A methionine on a loop of the target, a DUF1579 domain-containing protein from Xanthomonadaceae, lay at the heart of this site, touched by all three helices of a 72-residue minibinder. Further methionines and scattered polar side chains surrounded it. All structures and binding effects described here were computed, and none was measured.

Target sequence: MKLRHIAALTLGCLIATTASAHDPKTDAPPPMTPEQQAAMAAWQKASTPNERHQQLIAEFAGTWNTKMTSWMDPSAPPQVETGKSVNTAVLGGRQLRMDYSGQFMGQPFQGMGYTGYDNVTGKYFSTWSDNMSTGLFVAEGSYDAAGKVYNYTATMNDPMQNGAPVPVRETMRVVDKDHVTFEMYETRDGKERKSMQIEYTRAK

Starting binder: SQFSYLVGLLISAFQMLVEKNENGEATLEEMEKFLEKLEEQYKYSKNPDFKKILLMLYKELKEVIKEHKKKN

Predicted structure:
Amino acid sequence: MKLRHIAALTLGCLIATTASAHDPKTDAPPPMTPEQQAAMAAWQKASTPNERHQQLIAEFAGTWNTKMTSWMDPSAPPQVETGKSVNTAVLGGRQLRMDYSGQFMGQPFQGMGYTGYDNVTGKYFSTWSDNMSTGLFVAEGSYDAAGKVYNYTATMNDPMQNGAPVPVRETMRVVDKDHVTFEMYETRDGKERKSMQIEYTRAK
Amino acid sequence: SQFSYLVGLLISAFQMLVEKNENGEATLEEMEKFLEKLEEQYKYSKNPDFKKILLMLYKELKEVIKEHKKKN
């Protein structure tokens, strides 16, 4: 994108005037202050996708076959079910929309979420909603480049415990270009336990 | 507070199955598979509160299956 759409750099060619006119054909633009110039540049930088957004697209966009393992109780066998995730770059590459379809206990399970990076807060984020609950799940996180893992934290409000907050930790590990592992941990009564794991394999 | 998020999903999935049956859209096979999964969880779970939920769903599904067999 060419920078000439930013008008701040033309201020140096204008002679300041004391007269105020109300015709845009004849008005000279007032000079921008250094603070105004900095604010415009800060907004442009904050609003523009960068290498972090590009990396999310490169790593996670596309169609994925999934194997979900879930523990309703840690002392009992898990449920193992297959599904599909279609992850689409949206909003001009600023976010990915995740559309999940599969089964849980043999019933159709559908989920949807968005993931991205907020240039202002410096945090990755992820949202989730599904057809078996009514809530909006919101997680924030960071990327560990050495481990190739995104680490998220969130809080779930448990309706079976009067809406009590439950700390949640999630990891999204990029194993290679075609394999990603998701894990979700819930902390209850001071004890962290894995409640869900999803193995993603890129579909052709 | 020993219930994972997945126990909530279990309750929702059960409701979906029962509604499917009320609409004439559930098969005996899928209901019996659901029942088998409930039995497995009950057999192995060491969580007494979860086992109460499982037993309640199990007994209700047994009645749903019984009524389904009478009608089909």

The binder's first helix lay against the target's Met72, Phe104 and Met132, while its second helix and the following loop covered Asp73 to Pro77. Below, residues numbered up to 50 belong to the binder, and those from 70 onward to the target. Each variant was built on the baseline, the best design so far, and compared with it.

Phe34Leu/Lys37Asn was expected to be a weaker binder than the starting design. In the second helix, the smaller leucine hardly reached Met105, and Asn37 traded lysine's salt bridge to Glu81 for a hydrogen bond to Gln79. Either loss could have contributed.

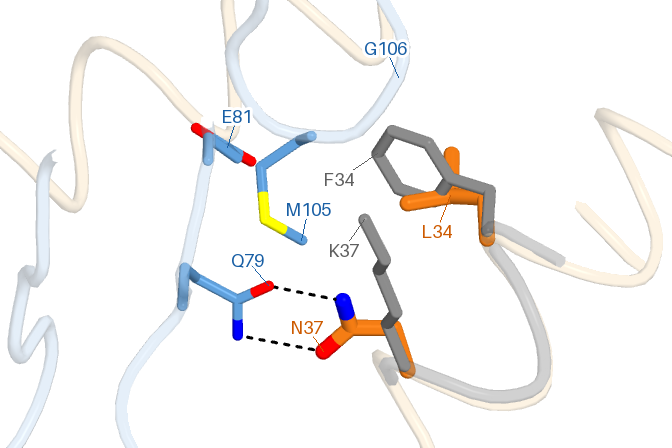
Lys37Asn and Phe34Leu near Gln79, Glu81 and Met105, with old side chains gray, new ones orange and target residues blue. These views use one predicted model apiece and draw its polar contacts as dashes; the text counts only contacts that most of the models share.

With Ser4Ala/Gln41Tyr, the modelled interaction got much weaker. Ser4, just before the first helix, had hydrogen-bonded to the backbone of Trp71 and Met72, and Gln41 to that of Pro77. Both side chains lost those bonds, and tyrosine's broader packing and new bond to Gln79 apparently did not compensate.

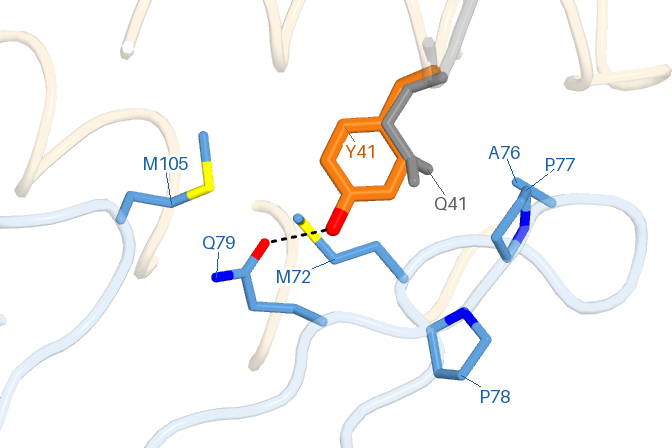
Gln41Tyr among Met72, Ala76, Pro77 and Gln79.

Val7Lys/Tyr44Gln scored below the baseline. Lys7 formed a salt bridge with Asp73 but gave up valine's contact with Met160, while Gln44 kept Pro77 and lost Ala76. An exposed salt bridge often gains little over contact with water, perhaps too little here to replace nonpolar packing.

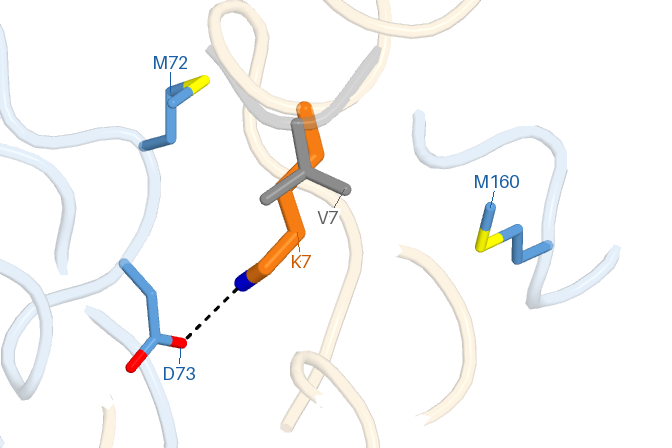
Val7Lys beside Met72, Asp73 and Met160.

Leu6His/Ser12Phe was expected to hurt. Leu6 filled a pocket formed by Ser70, Trp71, Met72, Phe104, Ser195 and Met196, where histidine no longer touched Trp71. Further along the first helix, Phe12 still lay against Met132 but had no hydroxyl to bond to its backbone.

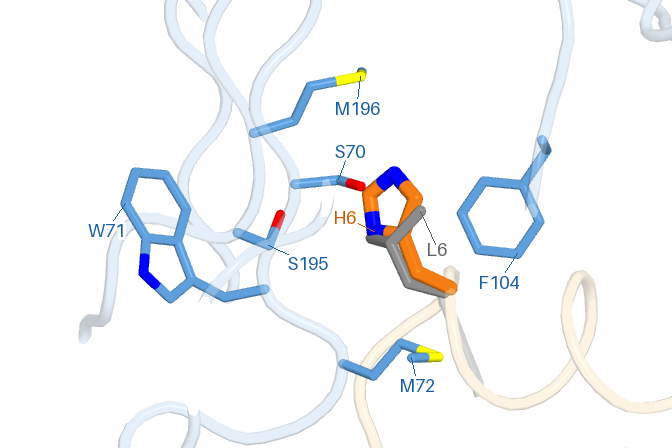
Leu6His surrounded by Ser70, Trp71, Met72, Phe104, Ser195 and Met196.

Tyr44Phe/Phe50His weakened the modelled interaction. Phe44 covered Ala76 and Pro77 as tyrosine had. The clearer change was in the third helix, where the smaller, more polar His50 only grazed Met72 and Asp73, against which phenylalanine had rested.

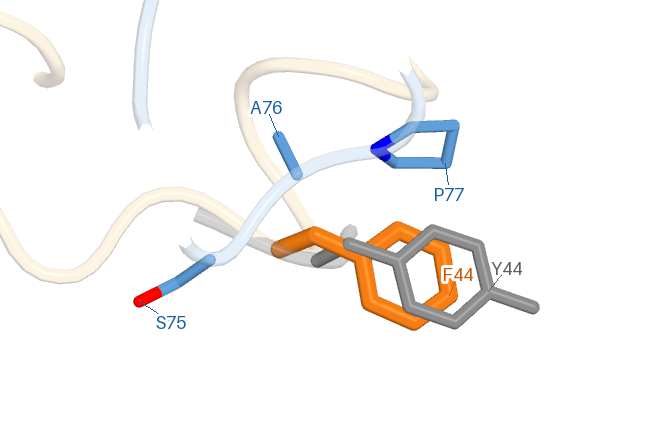
Tyr44Phe next to Ser75, Ala76 and Pro77.

Leu10Ile/Phe50Tyr also scored below the baseline. Both residues kept their partners, and Ile10 added Phe104 to Met72 and Met105, so their own contacts did not explain the result. Elsewhere, Tyr5 lost its hydrogen bond to Asp130, and Leu6 its contact with Trp71.

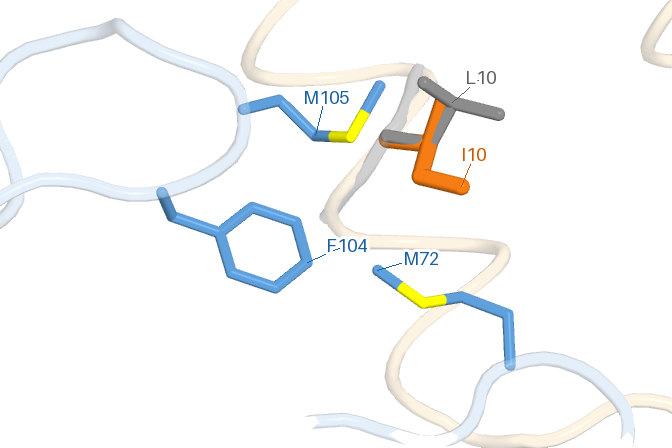
Leu10Ile among Met72, Phe104 and Met105.

Tyr5Gln/Phe50Met was expected to be a far weaker binder. At the start of the first helix, Gln5 retained the contact with Met156 and the backbone bond to Glu186, but lacked tyrosine's hydrogen bond to Asp130. Met50 touched Met72 but not Asp73. Two rings had given way to flexible chains, which plausibly cost more to hold still.

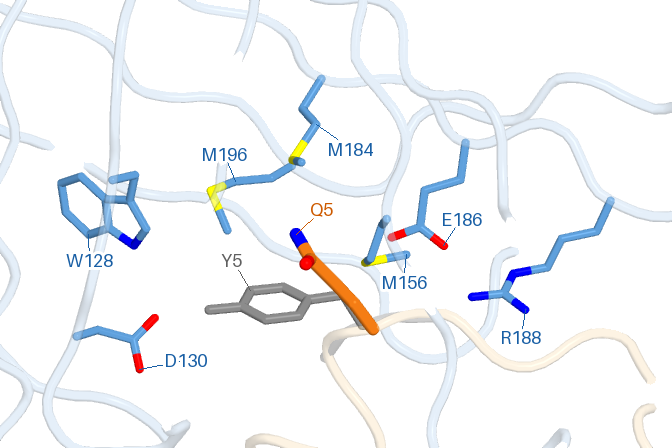
Tyr5Gln near Asp130, Met156 and Glu186.

For Gly8Asp/Ala13Tyr, the modelled interaction got much weaker. Asp8 brought a negative charge close to Asp158, a likely repulsion. Tyr13 added contacts with Phe104 and Phe109 and a bond to the Pro108 backbone, but its bulk may have displaced the first helix, since Tyr5 lost its bond to Asp130.

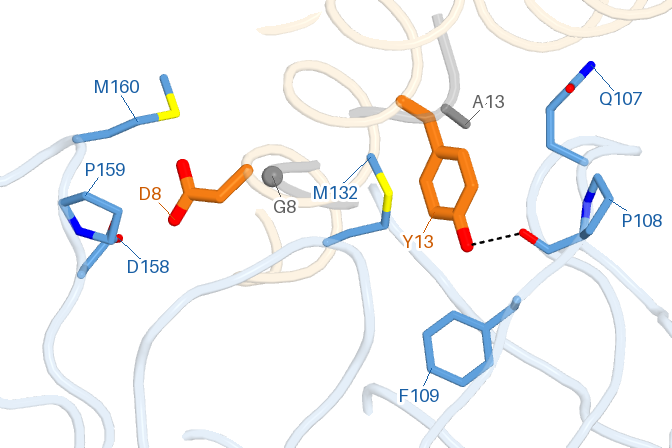
Ala13Tyr and Gly8Asp with Gln107, Pro108, Phe109, Met132, Asp158 and Met160.

Phe3Leu/Met16Gln was expected to be a stronger binder and became the baseline. Leu3, in the opening loop, preserved the contact with Met160 and the backbone bond to Arg188. In the first helix, Gln16 exchanged methionine's packing against Gln107, Pro108 and Met132 for a hydrogen bond to the Asn131 backbone. Ser4 also gained a bond to Glu186, and Glu30 one to Gln107. Neither mutation could be credited alone.

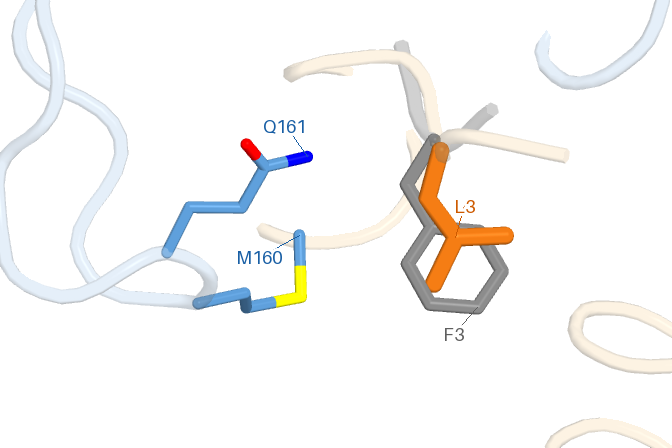
Phe3Leu beside Met160 and Gln161.

Leu6Gln/Lys20Arg scored about level with the new baseline and was not kept. Gln6 lost Phe104 but hydrogen-bonded to Ser70, suggesting that the pocket could accept a polar group that found a partner. Arg20 bonded to Gln107 just as lysine had.

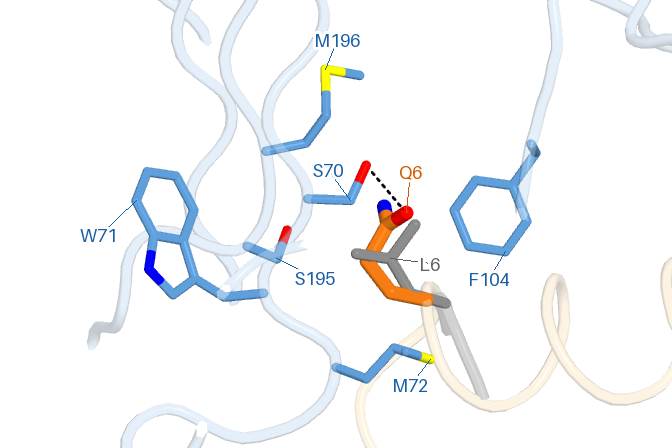
Leu6Gln with Ser70, Trp71, Met72, Phe104 and Ser195.

Gln16Ile/Gln41Asn left the modelled interaction essentially unchanged, and the baseline stayed. Ile16 replaced the bond to Asn131 with packing against Gln107 and Met132. The shorter Asn41 lost the bond to the Pro77 backbone and only brushed Met72. Unless the two effects cancelled, neither hydrogen bond was essential.

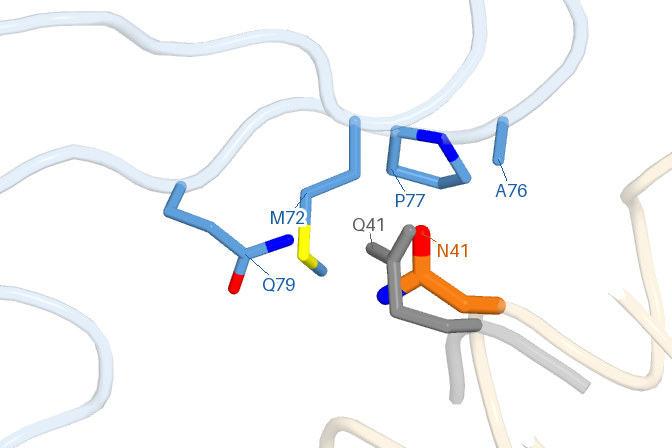
Gln41Asn near Met72, Ala76, Pro77 and Gln79.

Ala13Arg/Lys20Glu was expected to hurt severely. Arg13 gained a hydrogen bond to Gln107, while Glu20 lost lysine's bond to that residue and made no lasting target contact. Leu3 and Leu6 also shed contacts, consistent with a bulky residue at position 13 shifting the helix, although the charge reversal could have mattered too.

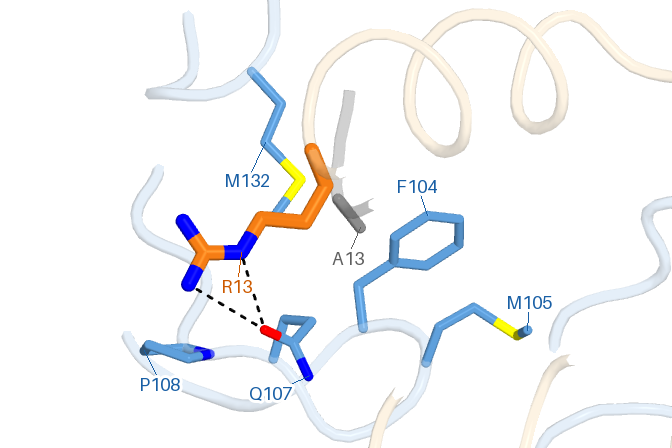
Ala13Arg among Phe104, Met105, Gln107 and Met132.

Leu17Ala/Lys46Thr scored far below the baseline. Ala17, in the first helix, scarcely reached Gln107, which leucine had covered. In the loop after the second helix, Thr46 kept the backbone bond to Ser75 but no longer packed against it. Shortening these side chains probably removed useful support at two separate edges of the interface.

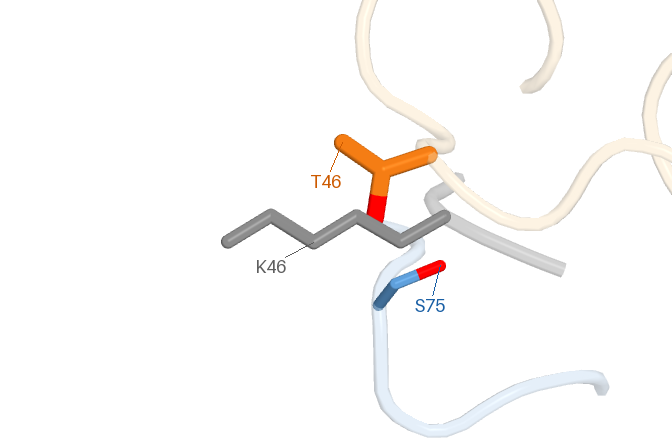
Lys46Thr beside Ser75.

With Leu10Ile/Tyr44Phe, the modelled interaction got much weaker. Ile10 again added Phe104, and Phe44 kept Ala76 and Pro77, offering little explanation for so large a drop. As in the earlier Ile10 variant, Leu6 lost Trp71. Isoleucine branches close to the backbone and may have seated the helix differently, but that remained a conjecture.

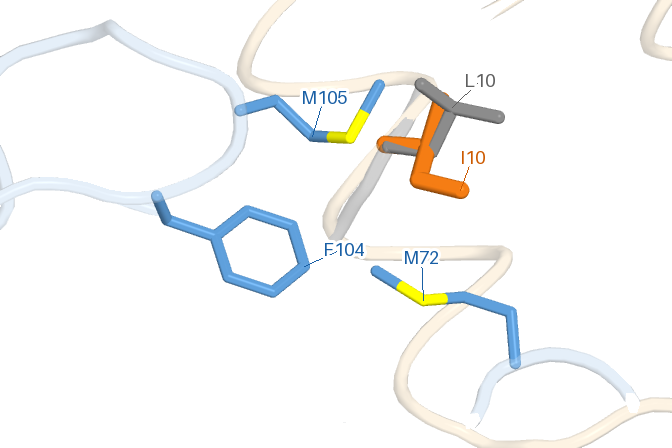
Leu10Ile with Met72, Phe104 and Met105.

Ala13Leu/Glu40Tyr was expected to be a much weaker binder. Tyr40, in the second helix, touched Pro77 as glutamate had. Leu13 reached additionally to Phe104 and Met105, yet Leu17 lost Gln107 and Leu3 lost Met160. Aromatic, charged and aliphatic replacements for Ala13 had now all accompanied large drops, pointing to size as the difficulty, though each came with a second mutation.

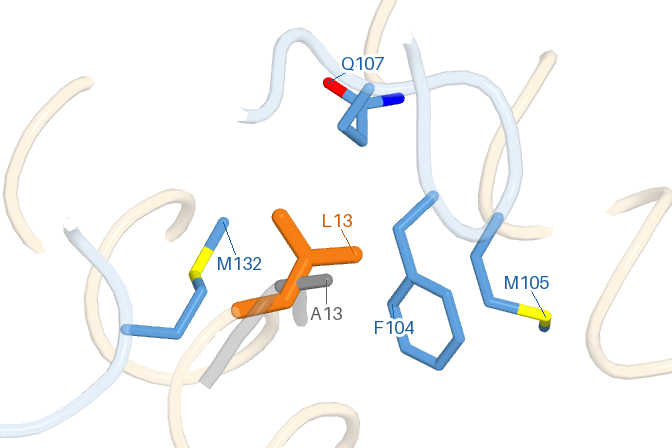
Ala13Leu among Phe104, Met105, Gln107 and Met132.

Leu6Met/Lys20Arg was expected to help and became the baseline. Met6 gave up Phe104 and reached Met196, while Arg20 maintained the bond to Gln107. Lys37 also recovered its salt bridge with Glu81. The earlier Leu6Gln/Lys20Arg variant differed only at position 6, so methionine was predicted to outperform glutamine there, plausibly because a flexible nonpolar chain suited a methionine-lined pocket. Its advantage over leucine was not tested alone.

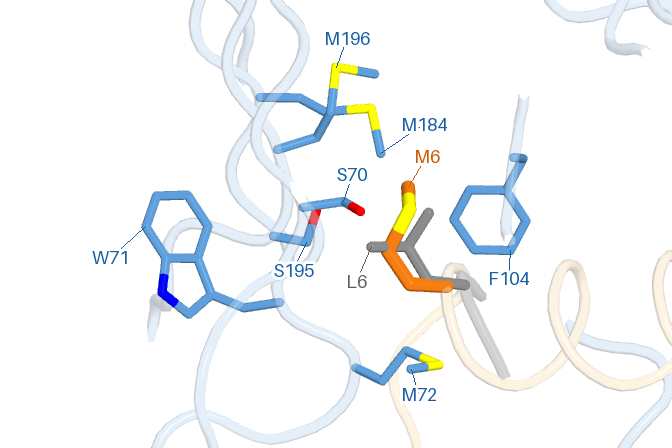
Leu6Met with Ser70, Trp71, Met72, Phe104, Ser195 and Met196.

Gln16Ile/Tyr44His scored much the same as the baseline and was not carried forward. Ile16 again traded the Asn131 bond for packing against Gln107, keeping contact with Met132. His44 covered Ala76 and Pro77, suggesting that another ring with a polar group could stand in for tyrosine.

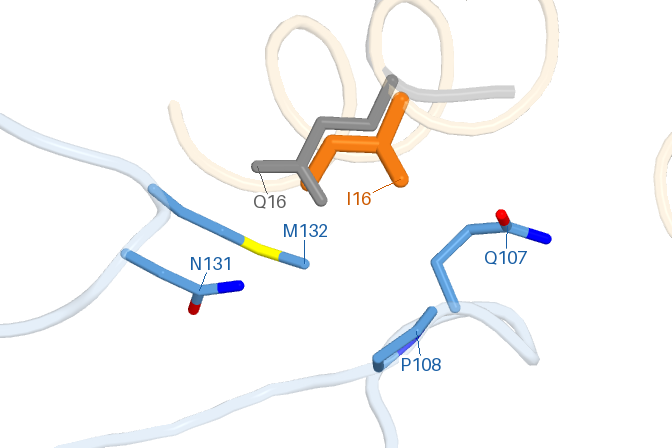
Gln16Ile near Gln107, Pro108, Asn131 and Met132.

The best design overall carried Phe3Leu/Leu6Met/Met16Gln/Lys20Arg. It was expected to be a stronger binder than the starting design, and its interface was predicted with confidence.

Final binder: SQLSYMVGLLISAFQQLVERNENGEATLEEMEKFLEKLEEQYKYSKNPDFKKILLMLYKELKEVIKEHKKKN

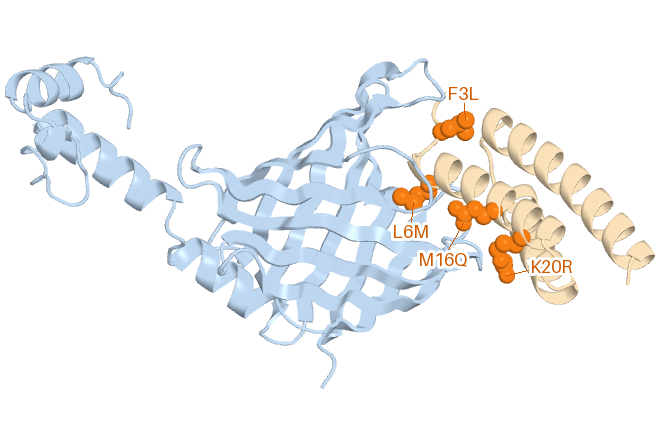
The final complex, with the target pale blue, the binder pale orange and the side chains changed from the start as orange spheres.

Taken together, the predictions favored a closely fitted first helix against this methionine-rich surface. Its main positions were a methionine at 6 in the pocket by Trp71 and Met196, Tyr5 against Met156, Val7 and Leu10 against Met72, and Ser12 bonded to the Met132 backbone. A small residue at 13, followed by Leu17 and a long, positively charged hydrogen-bond donor at 20, suited the region around Gln107. Beyond that helix, the favored designs kept Phe34 on Met105, Lys37 paired with Glu81, Lys46 against Ser75 and Phe50 on Met72. Position 16 accepted glutamine or isoleucine, and position 44 tyrosine or histidine.

The predictions argued against bulk at 13, an acid at 8 or 20, isoleucine at 10, and giving up the side-chain hydrogen bonds of Ser4, Tyr5 or Ser12. Because mutations came in pairs, these warnings remained inferences, firmest where a pattern recurred. Above all, extra contacts at one position did not ensure stronger predicted binding, and often came with lost contacts elsewhere along the helix.